# Substitutions in an antibody Fv directed at a GIY-YIG domain

The surface covered by the binder comprised a helix and a neighbouring strand of a GIY-YIG domain-containing protein from the Patescibacteria group. It mixed hydrophobic side chains with charged, mostly basic ones. All structures and effects on binding were predicted computationally, and none was measured.

Target sequence, possibly one domain of the protein: MYYVYIIKLSNNLLYTGRSDNLTRRMLEHNRGKVKATKNYRPIKLIYYEAFCVKLDTIRREKYLKTTQGKRMIKLMLKESIK

Starting Fv: VH: DVQLQESGPSLVKPSQTLSLTCSVTGDSVRFNFWSWIRKFPGNRLEYMGYVYLGGRTKYNPSLKSRISITRDTSKNQYYLDLNSVTTEDTATYYCANLLLDYWGQGTLVTVSA VL: DIVLTQSPATLSVTPGNSVSLSCRASQSVEDYLHWYQQKSHESPRLLIKFANERASGIPSRFSGSGSGTDFTLSINSVETEDFGMYFCQQLNLEPWTFGGGTKLEIK

Here is the predicted structure of the unmutated complex.
Amino acid sequence: MYYVYIIKLSNNLLYTGRSDNLTRRMLEHNRGKVKATKNYRPIKLIYYEAFCVKLDTIRREKYLKTTQGKRMIKLMLKESIK
Amino acid sequence: DVQLQESGPSLVKPSQTLSLTCSVTGDSVRFNFWSWIRKFPGNRLEYMGYVYLGGRTKYNPSLKSRISITRDTSKNQYYLDLNSVTTEDTATYYCANLLLDYWGQGTLVTVSA
Amino acid sequence: DIVLTQSPATLSVTPGNSVSLSCRASQSVEDYLHWYQQKSHESPRLLIKFANERASGIPSRFSGSGSGTDFTLSINSVETEDFGMYFCQQLNLEPWTFGGGTKLEIK
């Protein structure tokens, strides 16, 4: 399985990523191995989607990083981001 | 600061189900990863498993179908159920977060006839 | 399952002296290794995360080193509050496993 995930950073902004191992990836974020999130630890996993095919995961991540995708995330995850 | 506290019976009879509760304050059980660990007599520690987002779980294969970890996000609690216990399940049970930097105080459960 | 072998099983030390505790993995755990202290009637306390990073609030006399299969916890100038059990844990391959522990005692 391949995952697209959304984490909440310590500055309350969101980060979208993808992984084939969510637990390992969360460990990497929290230990400071990911440059984009290193300075905003601890992080909190608030959402993920699972795909059988990696290419679908790549397409989904790209969409969620667009202005439209970010707007959808704020509506979809309204309670999760509080 | 995150705080965890175990609760449940201290004595369970063989073949019954061991059921424990972890109450969490300072963080939400809805997010992140929430673990159960046990310490046997003789100081052997075993990582039992965890629950995370959406109620998904991963369990130590040594516990197979005997273990269930669940949560109640409205009460901010998560639970351990261990079926068909024997005297070998006598241990101190801990709840903890993923990074294991926050632990409950532990609760001794004795399995005895 | 990855087996973690801790040695020695018991280590007797006079306060003020320095000690090293060993943890050996049956296969590589990279640097995904934590160290814990557990005193009698207390919960485990995280000392070192990811082989060499001190956890918050841990005194500088505690340090960790190693990678792959061989890891060391060093305690410089042991204090009386340091006596107790020490465990290593790997988080590289599930199921995550603990070592059998080293008892640090006064002598």

Numbering is sequential along each chain. H: and L: mark the binder's heavy and light chains, and target residues carry no prefix. Each variant was made from, and compared with, the current lead, initially the starting Fv, which had no reliable modelled pose.

## H:R56Q

H:R56Q, in CDR-H2, was predicted to improve binding and gave the new lead. A defined complex emerged, with H:Gln56 grazing Tyr48. So light a contact explained little, although removing a positive charge may have suited this basic target.

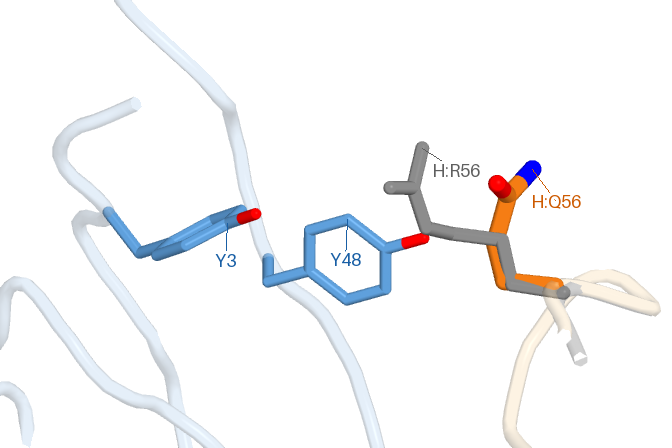
H:R56Q near Tyr3 and Tyr48, with the old side chain gray, the new one orange and target residues blue, as in all close-ups. Throughout, dashed lines are the polar contacts of just the one model drawn; the text goes by what most predictions agree on, which may be fewer bonds.

## H:F31L, H:L53Y and L:Y32N

Combining H:F31L, H:L53Y and L:Y32N decreased predicted affinity sharply. In the lead, H:Phe31 of CDR-H1 rested on Lys44 and Ile46, H:Leu53 of CDR-H2 lay along Leu45 to Tyr48, and L:Tyr32 of CDR-L1 met Arg24. The variant could not be placed reliably, perhaps because packing against the strand was disturbed, and was discarded.

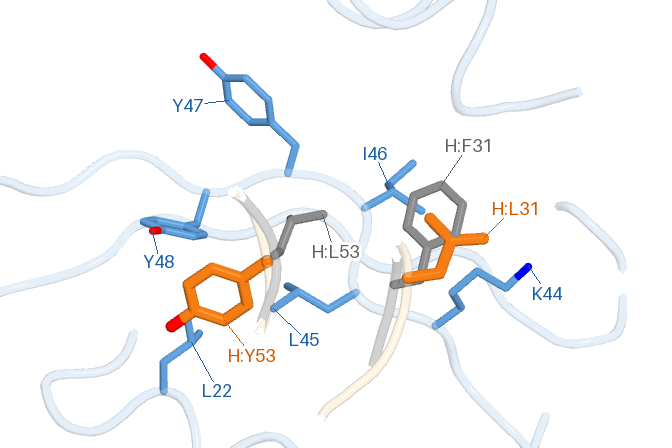
H:L53Y and H:F31L overlaid on the earlier pose, with Leu22 and Lys44 to Tyr48.

## H:L98V, H:L99P and L:D31Q

The variant bearing H:L98V, H:L99P and L:D31Q ranked far lower. In CDR-H3, H:Leu98 had packed against Thr23 and Leu27, and H:Leu99 had brushed Leu27, while L:Asp31 had formed a salt bridge with Arg31. No credible pose remained. Shorter side chains, a proline-constrained loop or the lost charge could each have contributed.

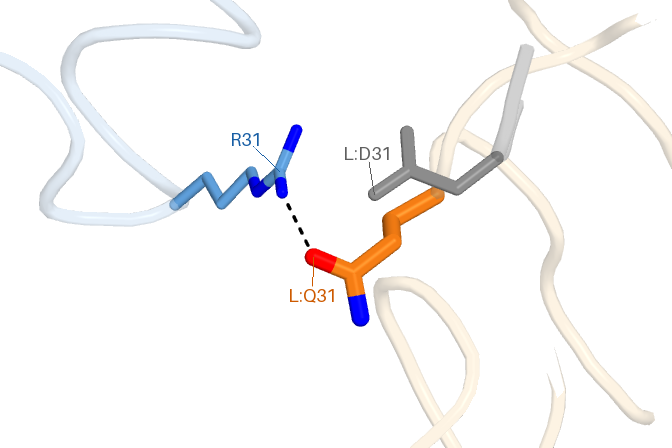
L:D31Q beside Arg31.

## H:G54N and L:Y32R

Together, H:G54N and L:Y32R were expected to hurt binding severely. H:Gly54, in CDR-H2, had made no persistent contact, and L:Tyr32 had leaned on Arg24. With the variant's placement uncertain, the contacts offered no explanation, and the lead was retained.

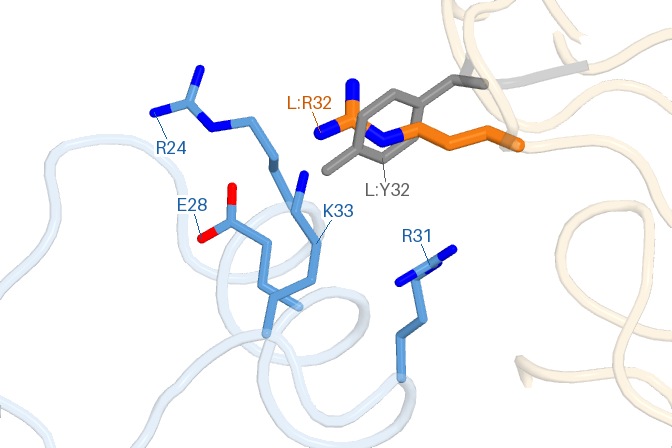
L:Y32R with Arg24, Glu28, Arg31 and Lys33.

## H:Y52L, H:L100T and L:Y32R

Predicted affinity increased greatly with H:Y52L, H:L100T and L:Y32R, and all three were carried forward. L:Arg32 kept the packing against Arg24, despite their like charges, and added a salt bridge to Glu28. H:Leu52 lay against Tyr48 as the tyrosine had, and H:Thr100 just reached Asn30, where the leucine had lacked a stable contact.

Elsewhere, H:Asn32 gained a main-chain hydrogen bond with Leu45, H:Phe33 moved from Met26 and Leu45 onto Leu27, H:Leu99 reached Met26, and H:Tyr50 lost its hydrogen bond to Thr23. Because L:Y32R also appeared in the preceding variant, its value presumably depended on its partners, and no single substitution could be credited.

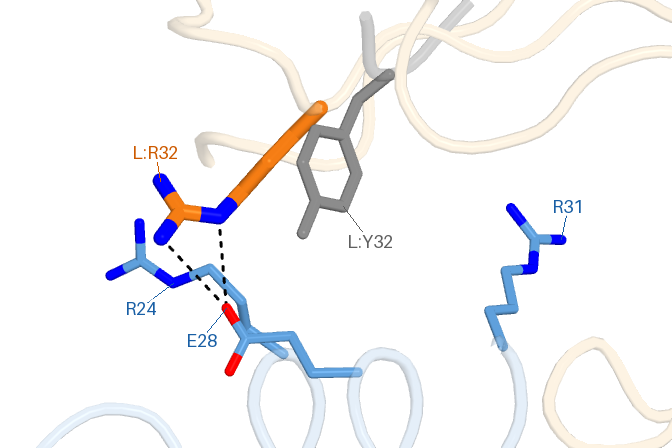
L:Y32R with Arg24, Glu28 and Arg31.

## H:G54N

On its own, H:G54N left predicted affinity essentially unchanged and was not kept. The asparagine only skimmed Tyr48, which suggested that this position had room for a side chain but gained little from the amide.

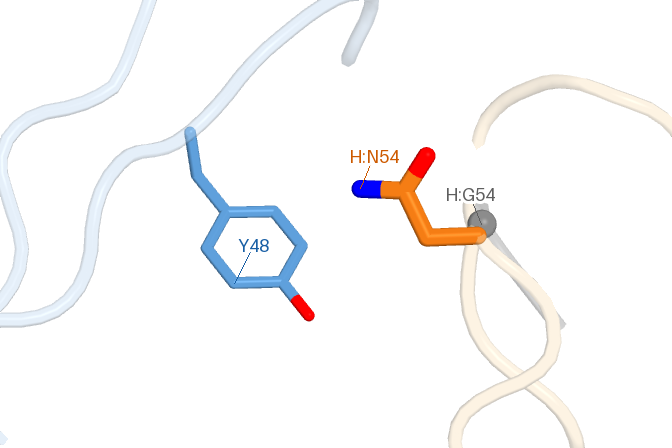
H:G54N beside Tyr48.

## H:F33H and H:L99V

H:F33H with H:L99V was predicted to impair binding heavily, and no dependable pose was found. H:Phe33, in CDR-H1, had covered Thr23 and Leu27. H:Leu99 had packed against Met26, Leu27 and Asn30, with its backbone hydrogen-bonded to Asn30. A more polar ring and a shorter side chain probably fitted this largely nonpolar helical face less well.

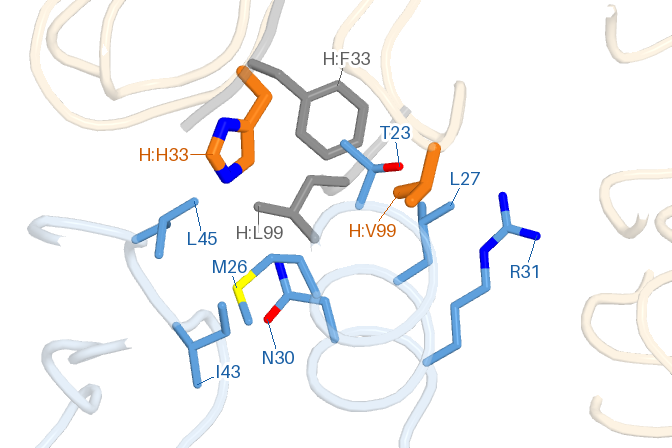
H:F33H and H:L99V overlaid on the earlier pose, with target residues including Thr23, Met26, Leu27 and Asn30.

## L:N92E

The CDR-L3 substitution L:N92E ranked lower than the current lead. L:Asn92 had hydrogen-bonded to Arg24 through both backbone and side chain, and the glutamate replaced these bonds with a salt bridge. Charge pairing apparently did not make up for the geometry of the shorter amide.

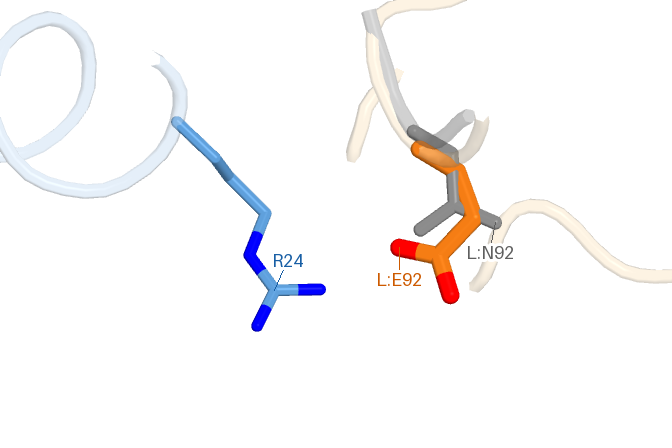
L:N92E beside Arg24.

## H:Y50V and H:L53Q

A large decrease in predicted affinity followed H:Y50V and H:L53Q, both in CDR-H2. The valine lost the tyrosine's packing on Thr23. H:Gln53 still touched Ile46 and hydrogen-bonded to its backbone, but gave up the leucine's contacts with Leu45 and Tyr48.

H:Asn32 also lost its packing on Lys44 and its main-chain bond with Leu45, H:Phe33 slipped from Leu27 back to Met26 and Leu45, and the H:Leu98 backbone bonded to Arg31. The new hydrogen bonds seemed a poor exchange for the original fit.

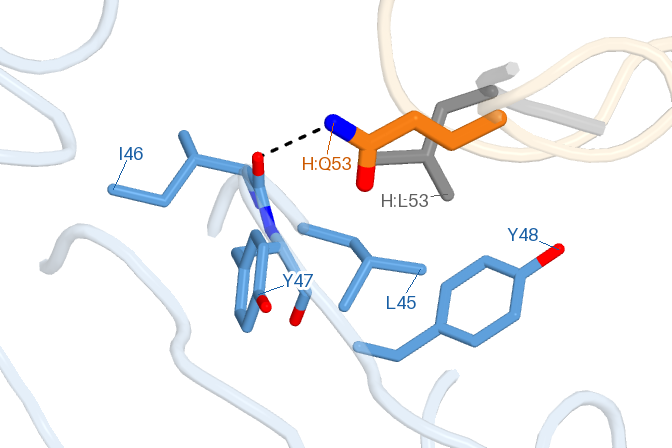
H:L53Q beside Leu45 to Tyr48.

## H:Y50N and H:L53R

At the same positions, H:Y50N and H:L53R ranked far lower and yielded no convincing complex. The aromatic ring on Thr23 and the leucine on Leu45, Ile46 and Tyr48 were both replaced by polar groups, which plausibly suited these packing roles poorly.

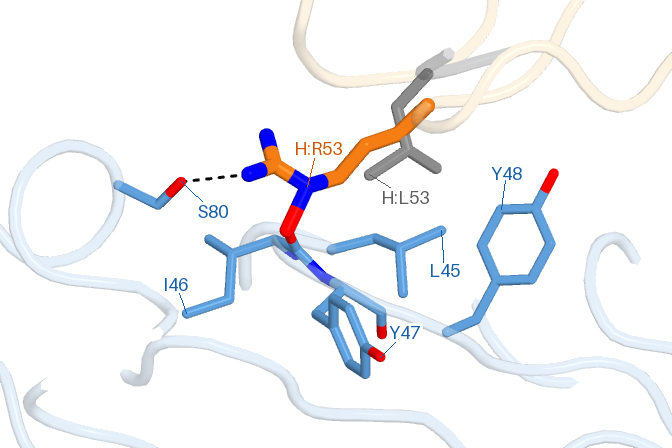
H:L53R with Leu45 to Tyr48 and Ser80.

## H:V29I and H:G54D

The pair H:V29I and H:G54D was expected to help binding, and became the current lead. Unlike the glycine, H:Asp54 packed against Tyr48 and hydrogen-bonded to it, as suits a carboxylate near a phenol. Neither valine nor isoleucine at H:29 held a target contact, but nearby in CDR-H1, H:Asp27 gained a salt bridge with Lys44. Either substitution might have supplied the benefit.

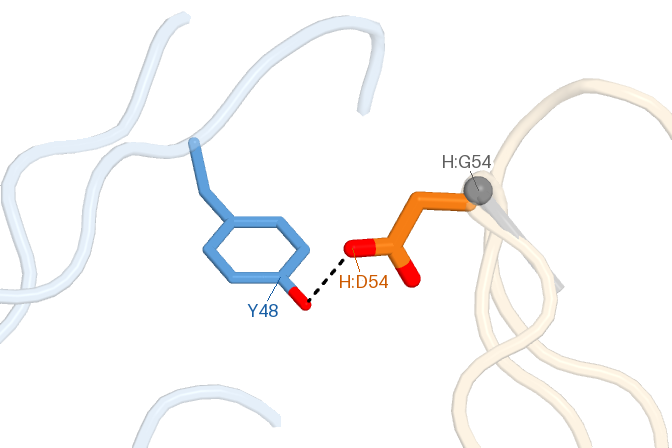
H:G54D beside Tyr48.

## H:F33Y, H:T100G and L:L91Q

With H:F33Y, H:T100G and L:L91Q, predicted affinity decreased steeply and the pose became uncertain. H:Phe33 and L:Leu91 of CDR-L3 had both packed against Leu27, while H:Thr100 had lightly touched Asn30. Polar groups beside Leu27 were a likely liability, though the glycine might also have loosened CDR-H3.

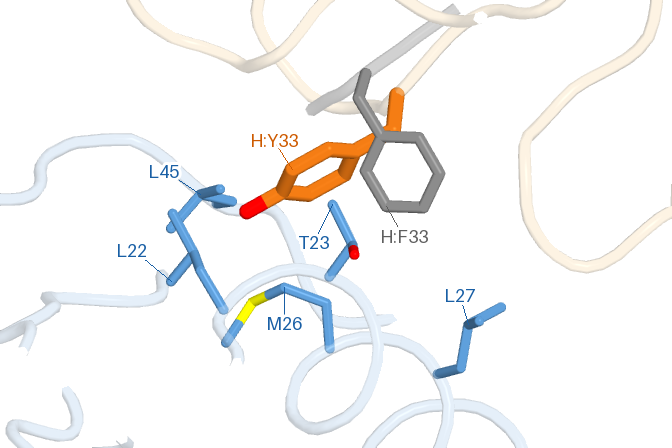
H:F33Y overlaid on the earlier pose, with Leu22, Thr23, Met26, Leu27 and Leu45.

## H:F31D

H:F31D alone was predicted to impair binding drastically, leaving no trustworthy pose. The phenylalanine had spanned Lys44, Ile46 and Ser80. Although aspartate could in principle pair with the lysine, the site appeared to need a broad nonpolar surface.

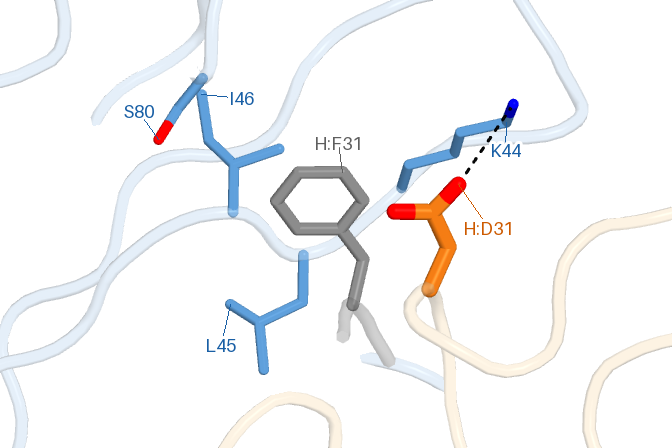
H:F31D with Lys44, Leu45, Ile46 and Ser80.

## H:F33V and H:Y50I

The variant with H:F33V and H:Y50I ranked much lower and lacked a well-defined pose. Both rings had packed against Thr23, and H:Phe33 also against Leu27. Since the replacements were hydrophobic, size and shape probably mattered as well as nonpolar character.

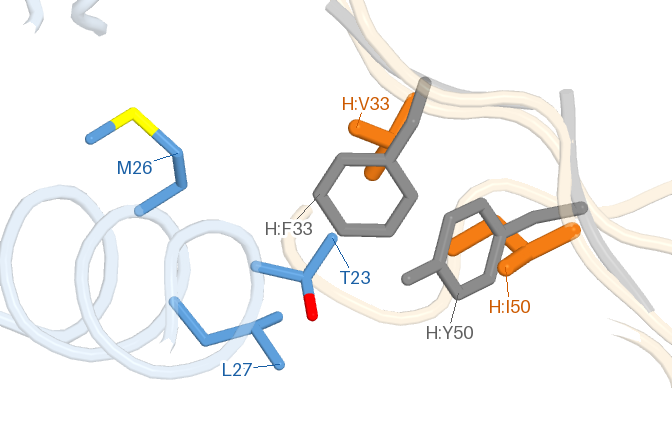
H:F33V and H:Y50I overlaid on the earlier pose, with Thr23, Met26 and Leu27.

## H:F31P

H:F31P was expected to hurt binding badly, and the complex could not be modelled with confidence. Proline removed the ring that had covered Lys44, Ile46 and Ser80, and may also have distorted the backbone beside H:Asn32.

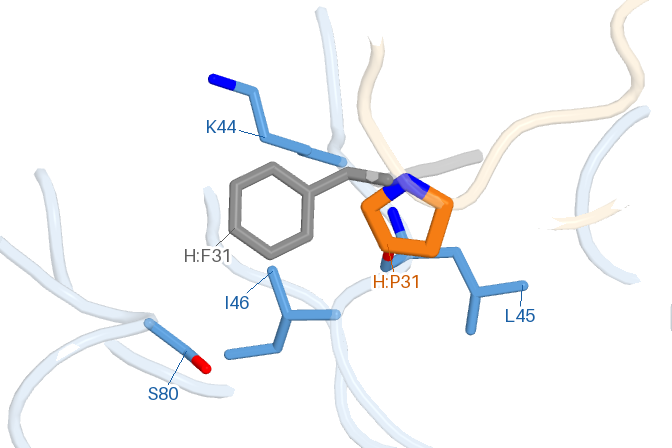
H:F31P with Lys44, Leu45, Ile46 and Ser80.

## What the predictions favored

The best design carried H:V29I, H:Y52L, H:G54D, H:R56Q, H:L100T and L:Y32R. It ranked far higher than the starting Fv and had a confidently modelled interface.

Final sequence: VH: DVQLQESGPSLVKPSQTLSLTCSVTGDSIRFNFWSWIRKFPGNRLEYMGYVLLDGQTKYNPSLKSRISITRDTSKNQYYLDLNSVTTEDTATYYCANLLTDYWGQGTLVTVSA VL: DIVLTQSPATLSVTPGNSVSLSCRASQSVEDRLHWYQQKSHESPRLLIKFANERASGIPSRFSGSGSGTDFTLSINSVETEDFGMYFCQQLNLEPWTFGGGTKLEIK

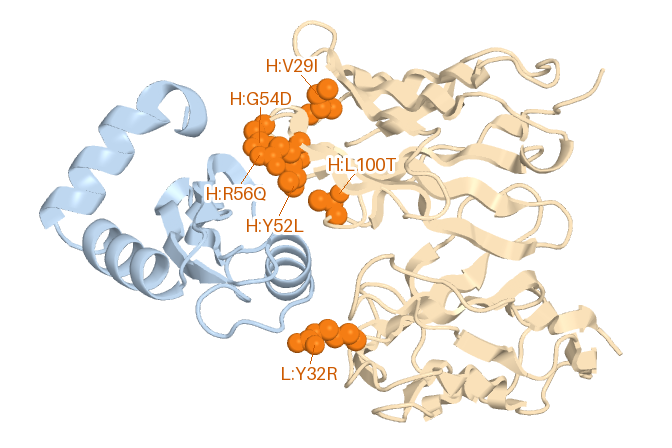
The final complex, with the target pale blue, the binder pale orange and side chains differing from the start as orange spheres.

Along the target's strand, the predictions favored an aromatic ring at H:31 and leucine at H:53, with H:Asn32 bonded to the Leu45 backbone. H:Leu52 packed against Tyr48, while H:Asp54 and H:Gln56 hydrogen-bonded to it. On the helix, they favored H:Phe33, H:Tyr50, H:Leu99 and L:Leu91 over Thr23, Met26 and Leu27, although these were only changed in combination.

Polar partners served the charged residues: H:Asp27 met Lys44, L:Asp31 met Lys33, L:Arg32 met Glu28, and L:Asn92 met Arg24. Arg31 was held by L:His34, L:Tyr36, L:Leu46, L:Lys49 and L:Phe50, none of which was varied. The predictions argued against shrinking the central packing residues or making them polar, against aspartate or proline at H:31, and against trading the hydrogen bonds of L:Asn92 for a salt bridge.